The target is the archaeal large ribosomal subunit protein uL6.

Target sequence: MIPEQRLTKTLEIPEGVTVELNESLKVKGPNGEVNKNLNHPTVEIVVEENKVIVKPKKLTKKEKSLINTYVAHIKNMFKGVTEGFTYKLKVCSGHFPMSVSVEGDKLVVKNFLGEKVPRTAKLLPNVKVEVNGDDVVVTGADKEAVGQTAANIEQSTRITNRCKTRFQDGIWITEKAGKVM

Starting binder sequence: DEEIIEIIERILRRLFRREMRLEDQLEVMYEDDDDDWDEEDYEIEERINRMLIIIEIIQIILRIILQRLQQ

A model of the two together, with the target as the first chain:
Amino acid sequence: MIPEQRLTKTLEIPEGVTVELNESLKVKGPNGEVNKNLNHPTVEIVVEENKVIVKPKKLTKKEKSLINTYVAHIKNMFKGVTEGFTYKLKVCSGHFPMSVSVEGDKLVVKNFLGEKVPRTAKLLPNVKVEVNGDDVVVTGADKEAVGQTAANIEQSTRITNRCKTRFQDGIWITEKAGKVM
Amino acid sequence: DEEIIEIIERILRRLFRREMRLEDQLEVMYEDDDDDWDEEDYEIEERINRMLIIIEIIQIILRIILQRLQQ
């Protein structure tokens, strides 16, 4: 049995960030706001003026795991509304130069390996996607939305399943939330 | 066959989201300098890493299947 004090996590609210807990956890800062439903019957979230406390109602391995997951979500919310999250992708063309553009809620890839039917990737709402030549930049406050949008773009040109190599034409993630791949 | 493709794509999206959440959970476990790791912590870490390996294998298989269906 794990002592309650070892399971309880406290997160300092960054300067310029406000946190409200009603039915869901709302975090607002200079770079926007993120709202997540983190309710669970055996994990309690308490919001104080300068900190967020995540504590168990039961002292089990399950709650230990859940608390770490919730801490990860809250840290990402803090970082998202202050710094934001950025994924970077690179357009890699060989013989067939591809044309990449944002059209409404999707990214469109034309002439991928000479294909006549364009490839498309769904762009999640509240995510900014910019295409500058061979560089594609995905930004936003919600890490999960940014990451999923970047993954959709990479998957739209899927011919191979080798994630970190650029041996073939495609659009490949080169940077995840500031971490160079 | 378009229905099967859609199902596989949905599964791949769910697996990616789960992968992200598991990786973020591990990052929290590694960044907490105040936590002394007990046996349960190592068991949780091993379970997460095993799940990440399984997710990767399933993603590879599904991408291969998806590629063959789209030919």

Every structure and binding effect described here is a computational prediction, not a measurement.

Step 1. Is Gln25Glu, in the binder's first helix, predicted to leave it binding the target better or worse than the starting design?

Result: Better. Glu25 keeps the glutamine's hydrogen bonds to the side chains of target Ser65 and Thr69 and still rests against Asn68, while a bond to the Ser65 backbone gives way to packing. Binder Arg47 also gains a hydrogen bond to Ser65. A carboxylate of nearly the same shape as the amide may be a better acceptor for these hydroxyls. This design becomes the incumbent, on which further edits are made.

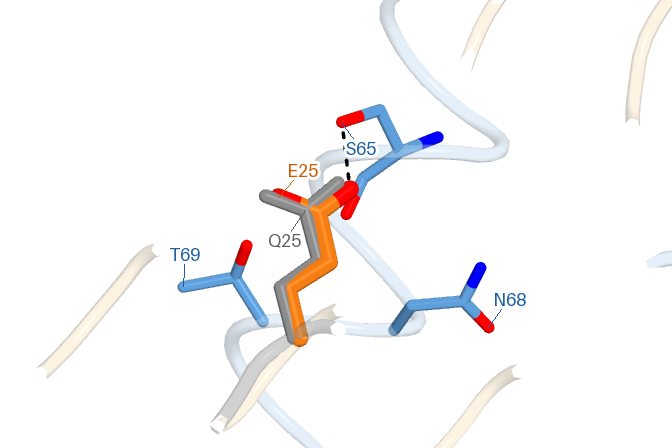
Gln25Glu beside target Ser65, Asn68 and Thr69, with the old side chain in gray, the new one in orange and target residues in blue. Throughout, dashed lines are the polar contacts of just the one model drawn; the text counts only contacts that most of the models share.

Step 2. Does Arg17Ser, in the first helix, disrupt the binder's predicted association with the target?

Result: Yes, it does. Arg17 lies against target Glu144, whereas Ser17 only grazes target Gln148. Serine is probably too short to cover this patch of the target's helix. The incumbent keeps Arg17.

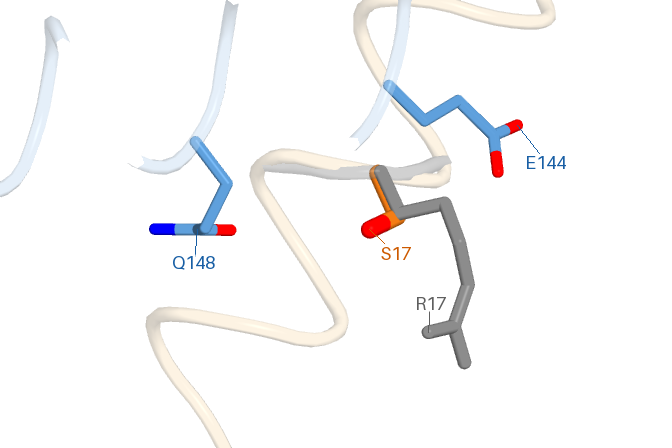
Arg17Ser near target Glu144 and Gln148.

Step 3. Briefly, what does Glu40Trp, in the second helix, do to predicted binding?

Result: It improves it greatly. Glu40 packs only against target Lys61, but Trp40 reaches across target Leu7, Leu59, Thr60, Lys61 and Lys64. The broad indole ring likely suits the nonpolar surface formed by the leucines and the lysines' hydrocarbon stems. Elsewhere, binder Asp36 gains a backbone hydrogen bond to target Arg6, and binder Val28 loses contact with target Asn68. Trp40 is carried forward.

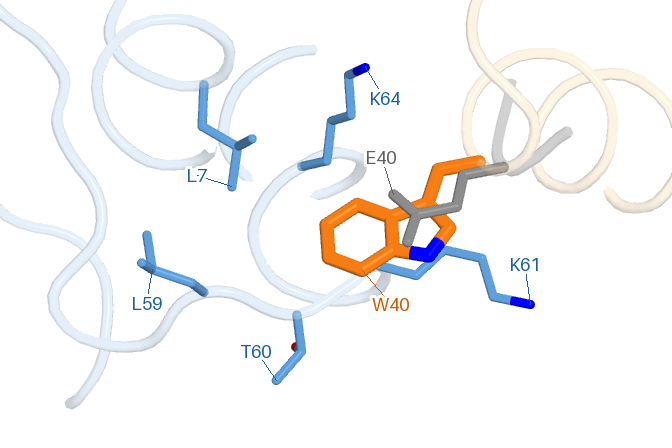
Glu40Trp among target Leu7, Leu59, Thr60, Lys61 and Lys64.

Step 4. With Gln67Tyr, late in the second helix, is modelled binding better or worse than the incumbent's?

Result: Neither; it looks about equal. Tyr67 preserves the packing against target Thr160 and extends it to Asn161, while binder Glu9 loses its salt bridge to target Arg158. The ring's extra reach seems to bring no net benefit, and the edit is dropped.

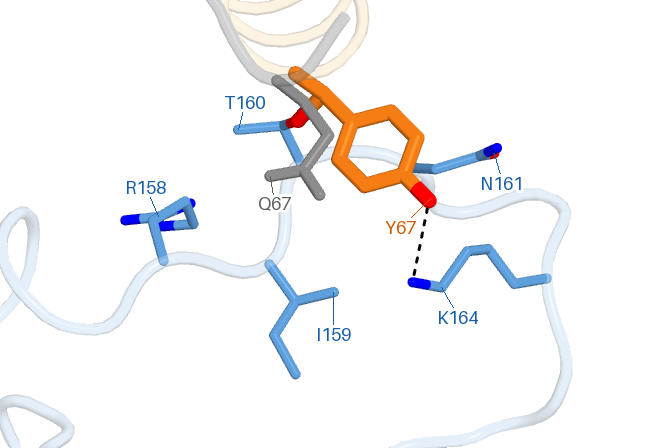
Gln67Tyr alongside target Arg158, Ile159, Thr160, Asn161 and Lys164.

Step 5. Is Glu9Asp, in the first helix, expected to disrupt association?

Result: No, association is essentially unaffected. Aspartate keeps the charge but is one methylene shorter, and the salt bridge to target Arg158 disappears. So does binder Asp36's backbone bond to target Arg6, which suggests that neither link matters much. The incumbent stands.

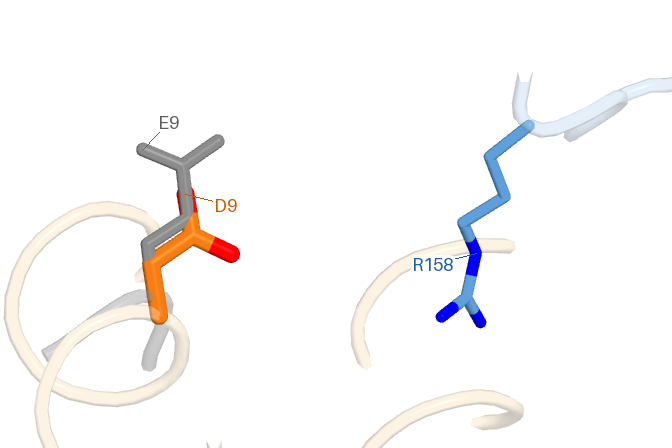
Glu9Asp with target Arg158.

Step 6. In short, how does Met20Gln, in the first helix, affect computed binding?

Result: It has little effect. Met20 sits against target Lys143, Glu144 and Gly147, while the more polar Gln20 only skims target Tyr87, Lys143, Gly147 and Gln148. Binder Met29 picks up contact with target Asn68, which may offset the looser fit. Met20 stays.

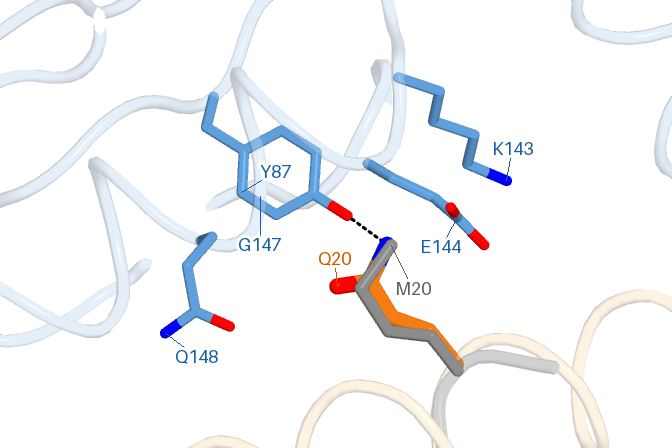
Met20Gln near target Tyr87, Lys143, Glu144, Gly147 and Gln148.

Step 7. With Arg13Lys in its first helix, is the binder expected to hold the target more tightly or less tightly than the incumbent does?

Result: Neither; predicted binding is about level. Both long, positive side chains lean on target Gln148, so lysine appears to be an adequate substitute. Binder Arg63 gains packing against target Arg158, while binder Glu9 and Asp36 lose their links to target Arg158 and Arg6, respectively. The edit is not kept.

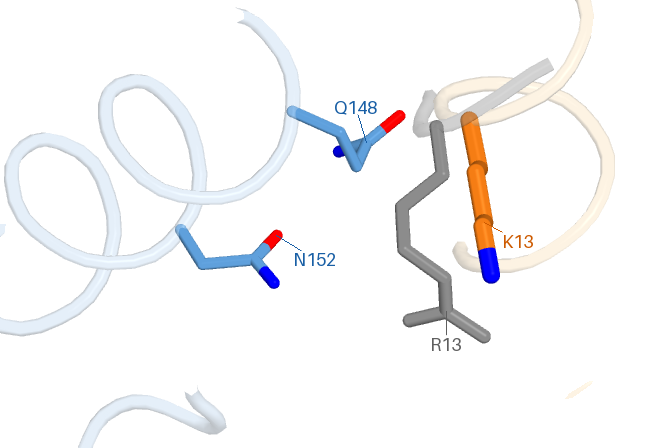
Arg13Lys beside target Gln148 and Asn152.

Step 8. Do Leu12Ile in the first helix, Asp36Ser in the connecting loop and Leu66Val in the second helix together disrupt modelled association?

Result: No, it is much the same. Ile12 brushes target Gln155 as lightly as leucine does. Ser36 trades the backbone bond to target Arg6 for a faint touch, and the smaller Val66 loses leucine's packing against target Arg158. Binder Glu9's salt bridge also goes. These contacts seem peripheral, though individual effects could cancel. None of the edits is retained.

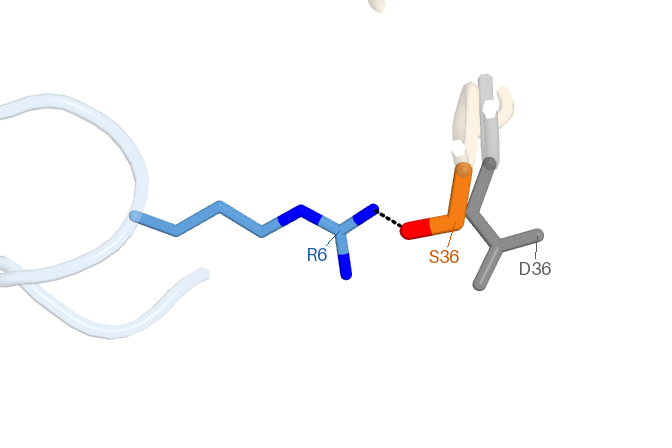
Asp36Ser next to target Arg6.

Step 9. Briefly, what does Arg47Gln, in the second helix, mean for predicted binding?

Result: No clear change. The shorter Gln47 loses arginine's hydrogen bond to target Ser65 and finds no lasting partner, and the links made by binder Glu9 and Asp36 lapse too. The Arg47 bond is therefore unlikely to be the main source of the gain in step 1. The incumbent is unchanged.

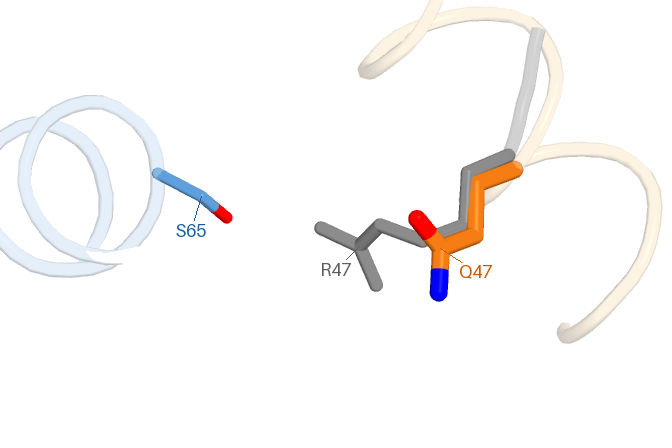
Arg47Gln with target Ser65.

Step 10. Do Glu25Trp, Asp36Pro and Trp40Ser, spanning the loop and both helices, leave predicted binding better or worse than the incumbent's?

Result: Far worse. The binder can no longer be placed reliably on the target, so its new contacts are unknown. The edits remove the carboxylate that bonds to target Ser65 and Thr69, restrict the loop backbone near target Arg6, and strip away the ring that covers target Leu7 and Leu59. Any of these could contribute, and all are discarded.

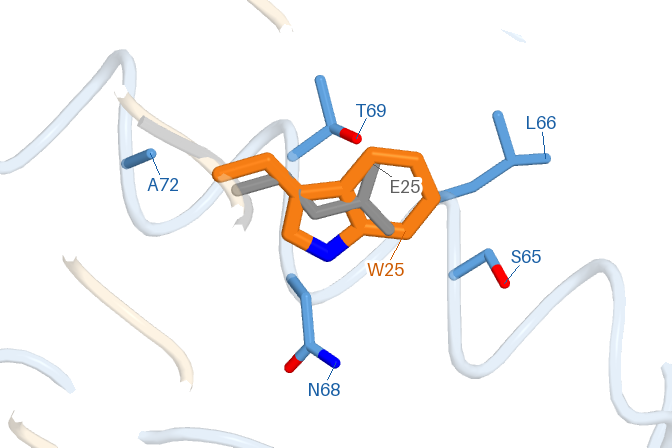
Glu25Trp with target Ser65, Leu66, Asn68, Thr69 and Ala72.

Step 11. Does Glu25Arg, on its own, disrupt the computed association?

Result: Yes, severely. Arg25 still hydrogen-bonds to target Ser65 and Thr69, but its packing shifts from Ser65 and Asn68 to Thr69. Binder Arg47 and Asp36 lose their bonds to target Ser65 and Arg6, respectively. Since glutamine and glutamate reach the same hydroxyls, the likely trouble is arginine's length or its positive charge beside a lysine-rich target helix. Glu25 stays.

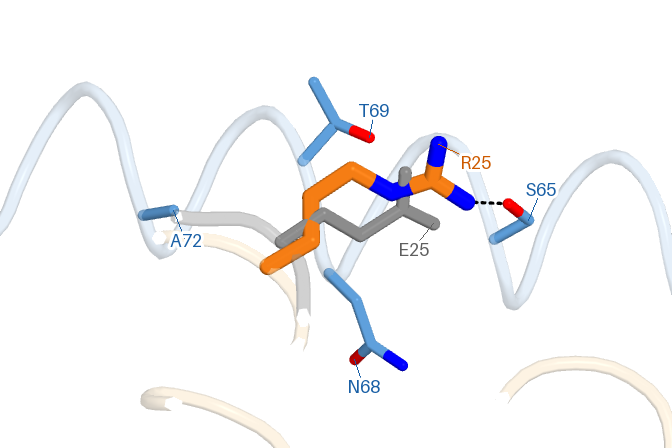
Glu25Arg beside target Ser65, Asn68, Thr69 and Ala72.

Step 12. In a word or two, what is the predicted effect on binding of Arg63Trp, in the second helix?

Result: Very little. Arg63 makes only glancing contact with target Gln155, while Trp63 settles against target Arg158. Aromatic rings can pair well with arginine, but this spot apparently does not reward tryptophan as the patch around binder position 40 does. The edit is set aside.

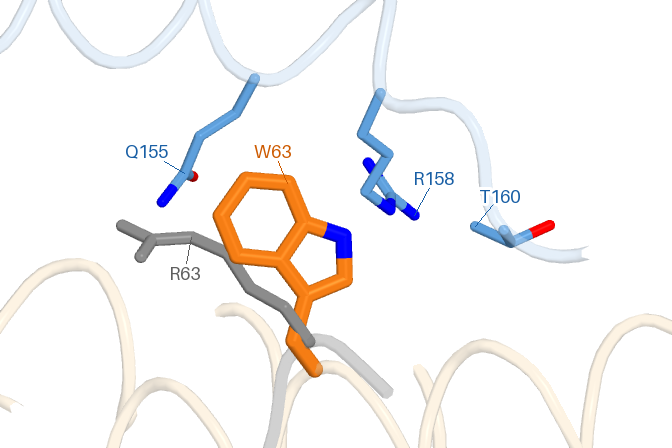
Arg63Trp near target Gln155, Arg158 and Thr160.

Step 13. With Met20His in the first helix, plus Gln67Thr and Gln71Ser at the C-terminal end, is modelled binding better or worse than the incumbent's?

Result: Worse. His20 gives up methionine's packing against target Lys143, Glu144 and Gly147, merely grazing target Tyr87 and Lys176. Thr67 still meets target Thr160, but Ser71 loses glutamine's backbone hydrogen bond to target Asn161. Loosening at either site could be responsible, and the incumbent stands.

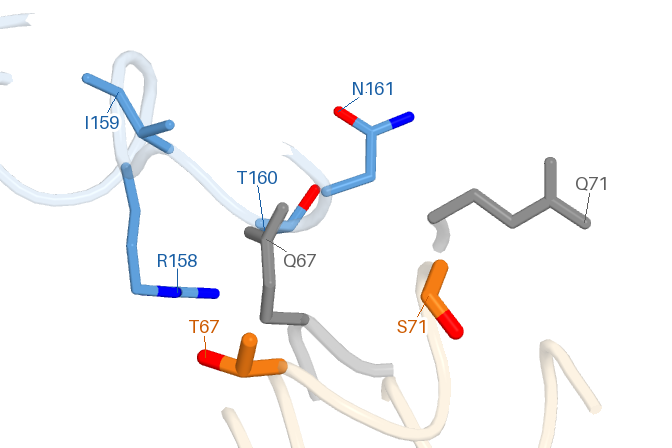
Gln67Thr and Gln71Ser alongside target Arg158, Ile159, Thr160 and Asn161.

Step 14. Is Arg21Tyr, in the first helix, predicted to disrupt association?

Result: No, association holds about steady. Like arginine, Tyr21 lies against target His73 and Glu144, and it replaces the salt bridge to Glu144 with a hydrogen bond. Binder Arg17 gains packing against that glutamate, while binder Asp36 loses its backbone bond. A large side chain with a hydrogen-bond donor may be enough here, charged or not. Arg21 stays.

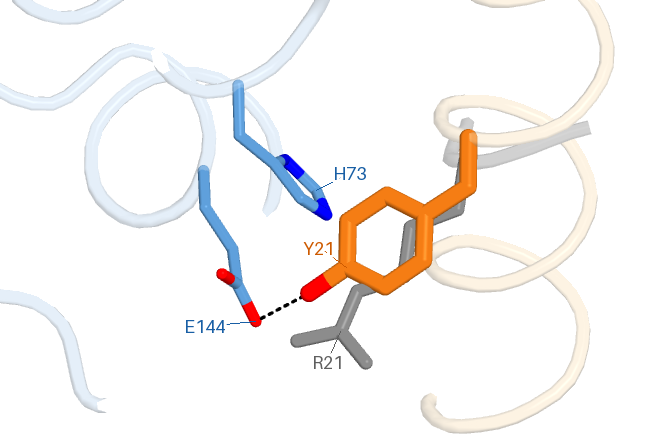
Arg21Tyr with target His73 and Glu144.

Step 15. Briefly, how do Glu9Asp and Arg13Asn in the first helix, with Asp36Glu in the loop, affect computed binding?

Result: Hardly at all. Asp9 and Glu36 lose the links to target Arg158 and Arg6, respectively, while Asn13 keeps the packing against target Gln148 and adds a hydrogen bond to it. Binder Arg63 gains a bond to target Gln155, and binder Gln67 to the backbone of target Thr160. These polar gains and losses may roughly balance. The edits are dropped.

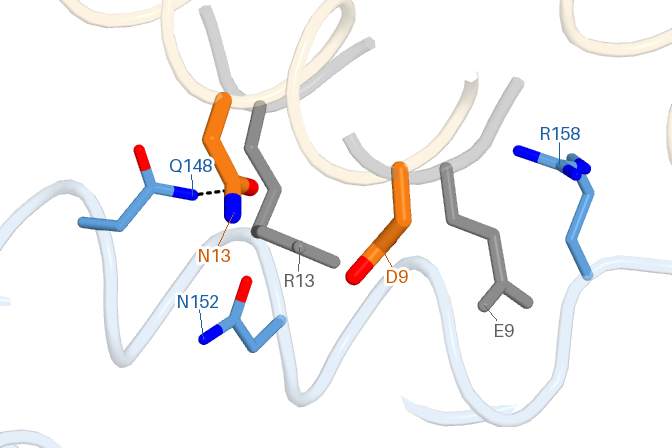
Arg13Asn and Glu9Asp near target Gln148, Asn152 and Arg158.

Step 16. Are Met20Tyr, Gln67Glu and Gln71Ser together expected to leave binding better or worse than the incumbent's?

Result: Far worse. Tyr20 packs against and hydrogen-bonds to target Tyr87, keeping methionine's contact with Lys143 and Gly147 but not Glu144. Glu67 remains on target Thr160, Ser71 lets go of target Asn161, and binder Asp36 loses its backbone bond. These contacts do not readily explain so large a drop. Gln71Ser also appears in step 13, but is not isolated in either case. The incumbent is retained.

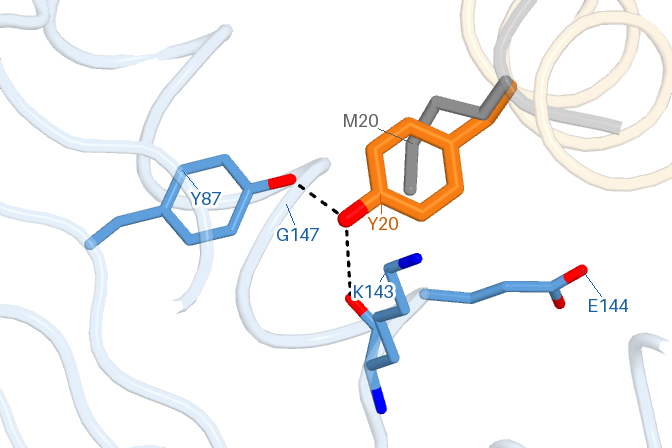
Met20Tyr among target Tyr87, Lys143, Glu144 and Gly147.

Step 17. Do Arg13Glu and Arg17Leu in the first helix, with Ile60Glu in the second, disrupt predicted association?

Result: No, they promote it. Glu13 keeps the packing against target Gln148 and adds a salt bridge to target Lys122, on a strand. Leu17 rests on target Glu144, which Arg17 only grazes in the incumbent. Neither Ile60 nor Glu60 has a lasting target contact. Binder Arg63 now bonds to target Gln155 and packs against it and Arg158, while the links from binder Glu9 and Asp36 vanish.

The new charge pair may help, as may leucine's packing, which would fit serine's poor showing in step 2. The credit cannot be divided, however, and all three edits join the incumbent.

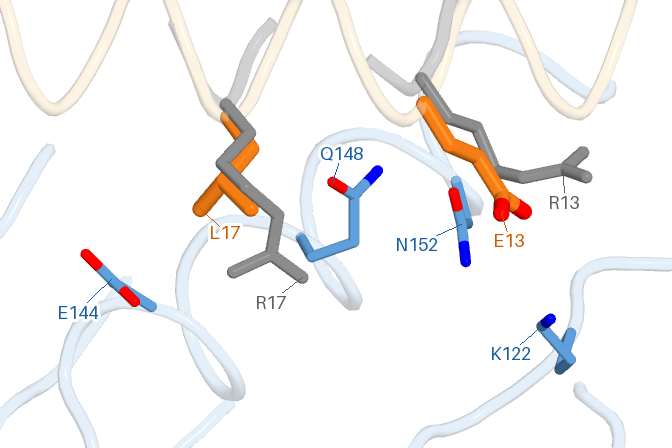
Arg13Glu and Arg17Leu beside target Lys122, Glu144, Gln148 and Asn152.

Step 18. In short, what does Arg63Gln, in the second helix, do to modelled binding?

Result: Nothing appreciable. Gln63 stays against target Arg158 but loses the hydrogen bond and packing with target Gln155, and binder Trp40 loses contact with target Leu7. Removing a positive charge from beside Arg158 may compensate. The edit is not adopted.

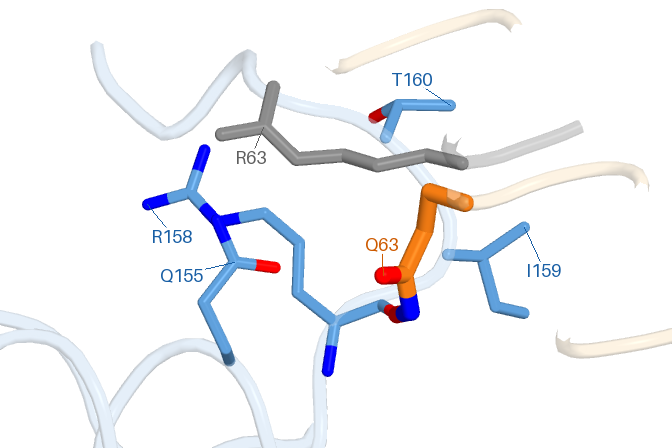
Arg63Gln near target Gln155, Arg158, Ile159 and Thr160.

The best design overall is the incumbent from step 17. It carries Arg13Glu, Arg17Leu, Gln25Glu, Glu40Trp and Ile60Glu, has a confidently modelled interface, and is predicted to bind far better than the starting design.

Final binder sequence: DEEIIEIIERILERLFLREMRLEDELEVMYEDDDDDWDEWDYEIEERINRMLIIIEIIQEILRIILQRLQQ

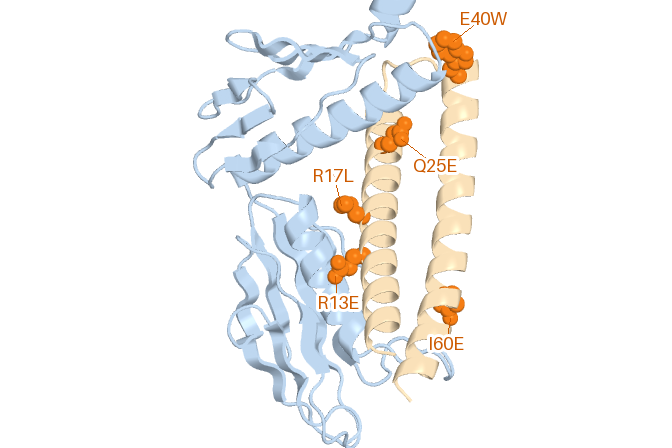
The whole final complex, with the target in pale blue, the binder in pale orange and side chains that differ from the start as orange spheres.

Against this target, the predictions most clearly favor a large aromatic at binder position 40, covering target Leu7, Leu59, Thr60, Lys61 and Lys64, and a glutamate at position 25, accepting hydrogen bonds from target Ser65 and Thr69. They also favor enough bulk at position 17 to reach target Glu144. An acid at position 13 facing target Lys122 looks useful, though its support comes only from a combined step.

Binder Phe16 and Met20 supply further nonpolar packing around target Gly147, and binder Val28 against target Val71 and Ala72, while position 21 accepts arginine or tyrosine against target His73 and Glu144. Binder acids meet target lysines throughout: Asp24 with Lys143, Glu27 with Lys179, Glu31 with Lys75, Asp38 and Asp41 with Lys64, and Glu43 with Lys61. These acids, like Phe16 and Val28, are never edited, so their value is inferred from the modelled structure.

The predictions disfavor arginine at binder position 25, serine at 17, the combination that replaces both Glu25 and Trp40, and the joint edits tried at 20, 67 and 71. They are largely indifferent to the single edits tried at 9, 47, 63 and 67, where gaining or losing a contact makes little difference.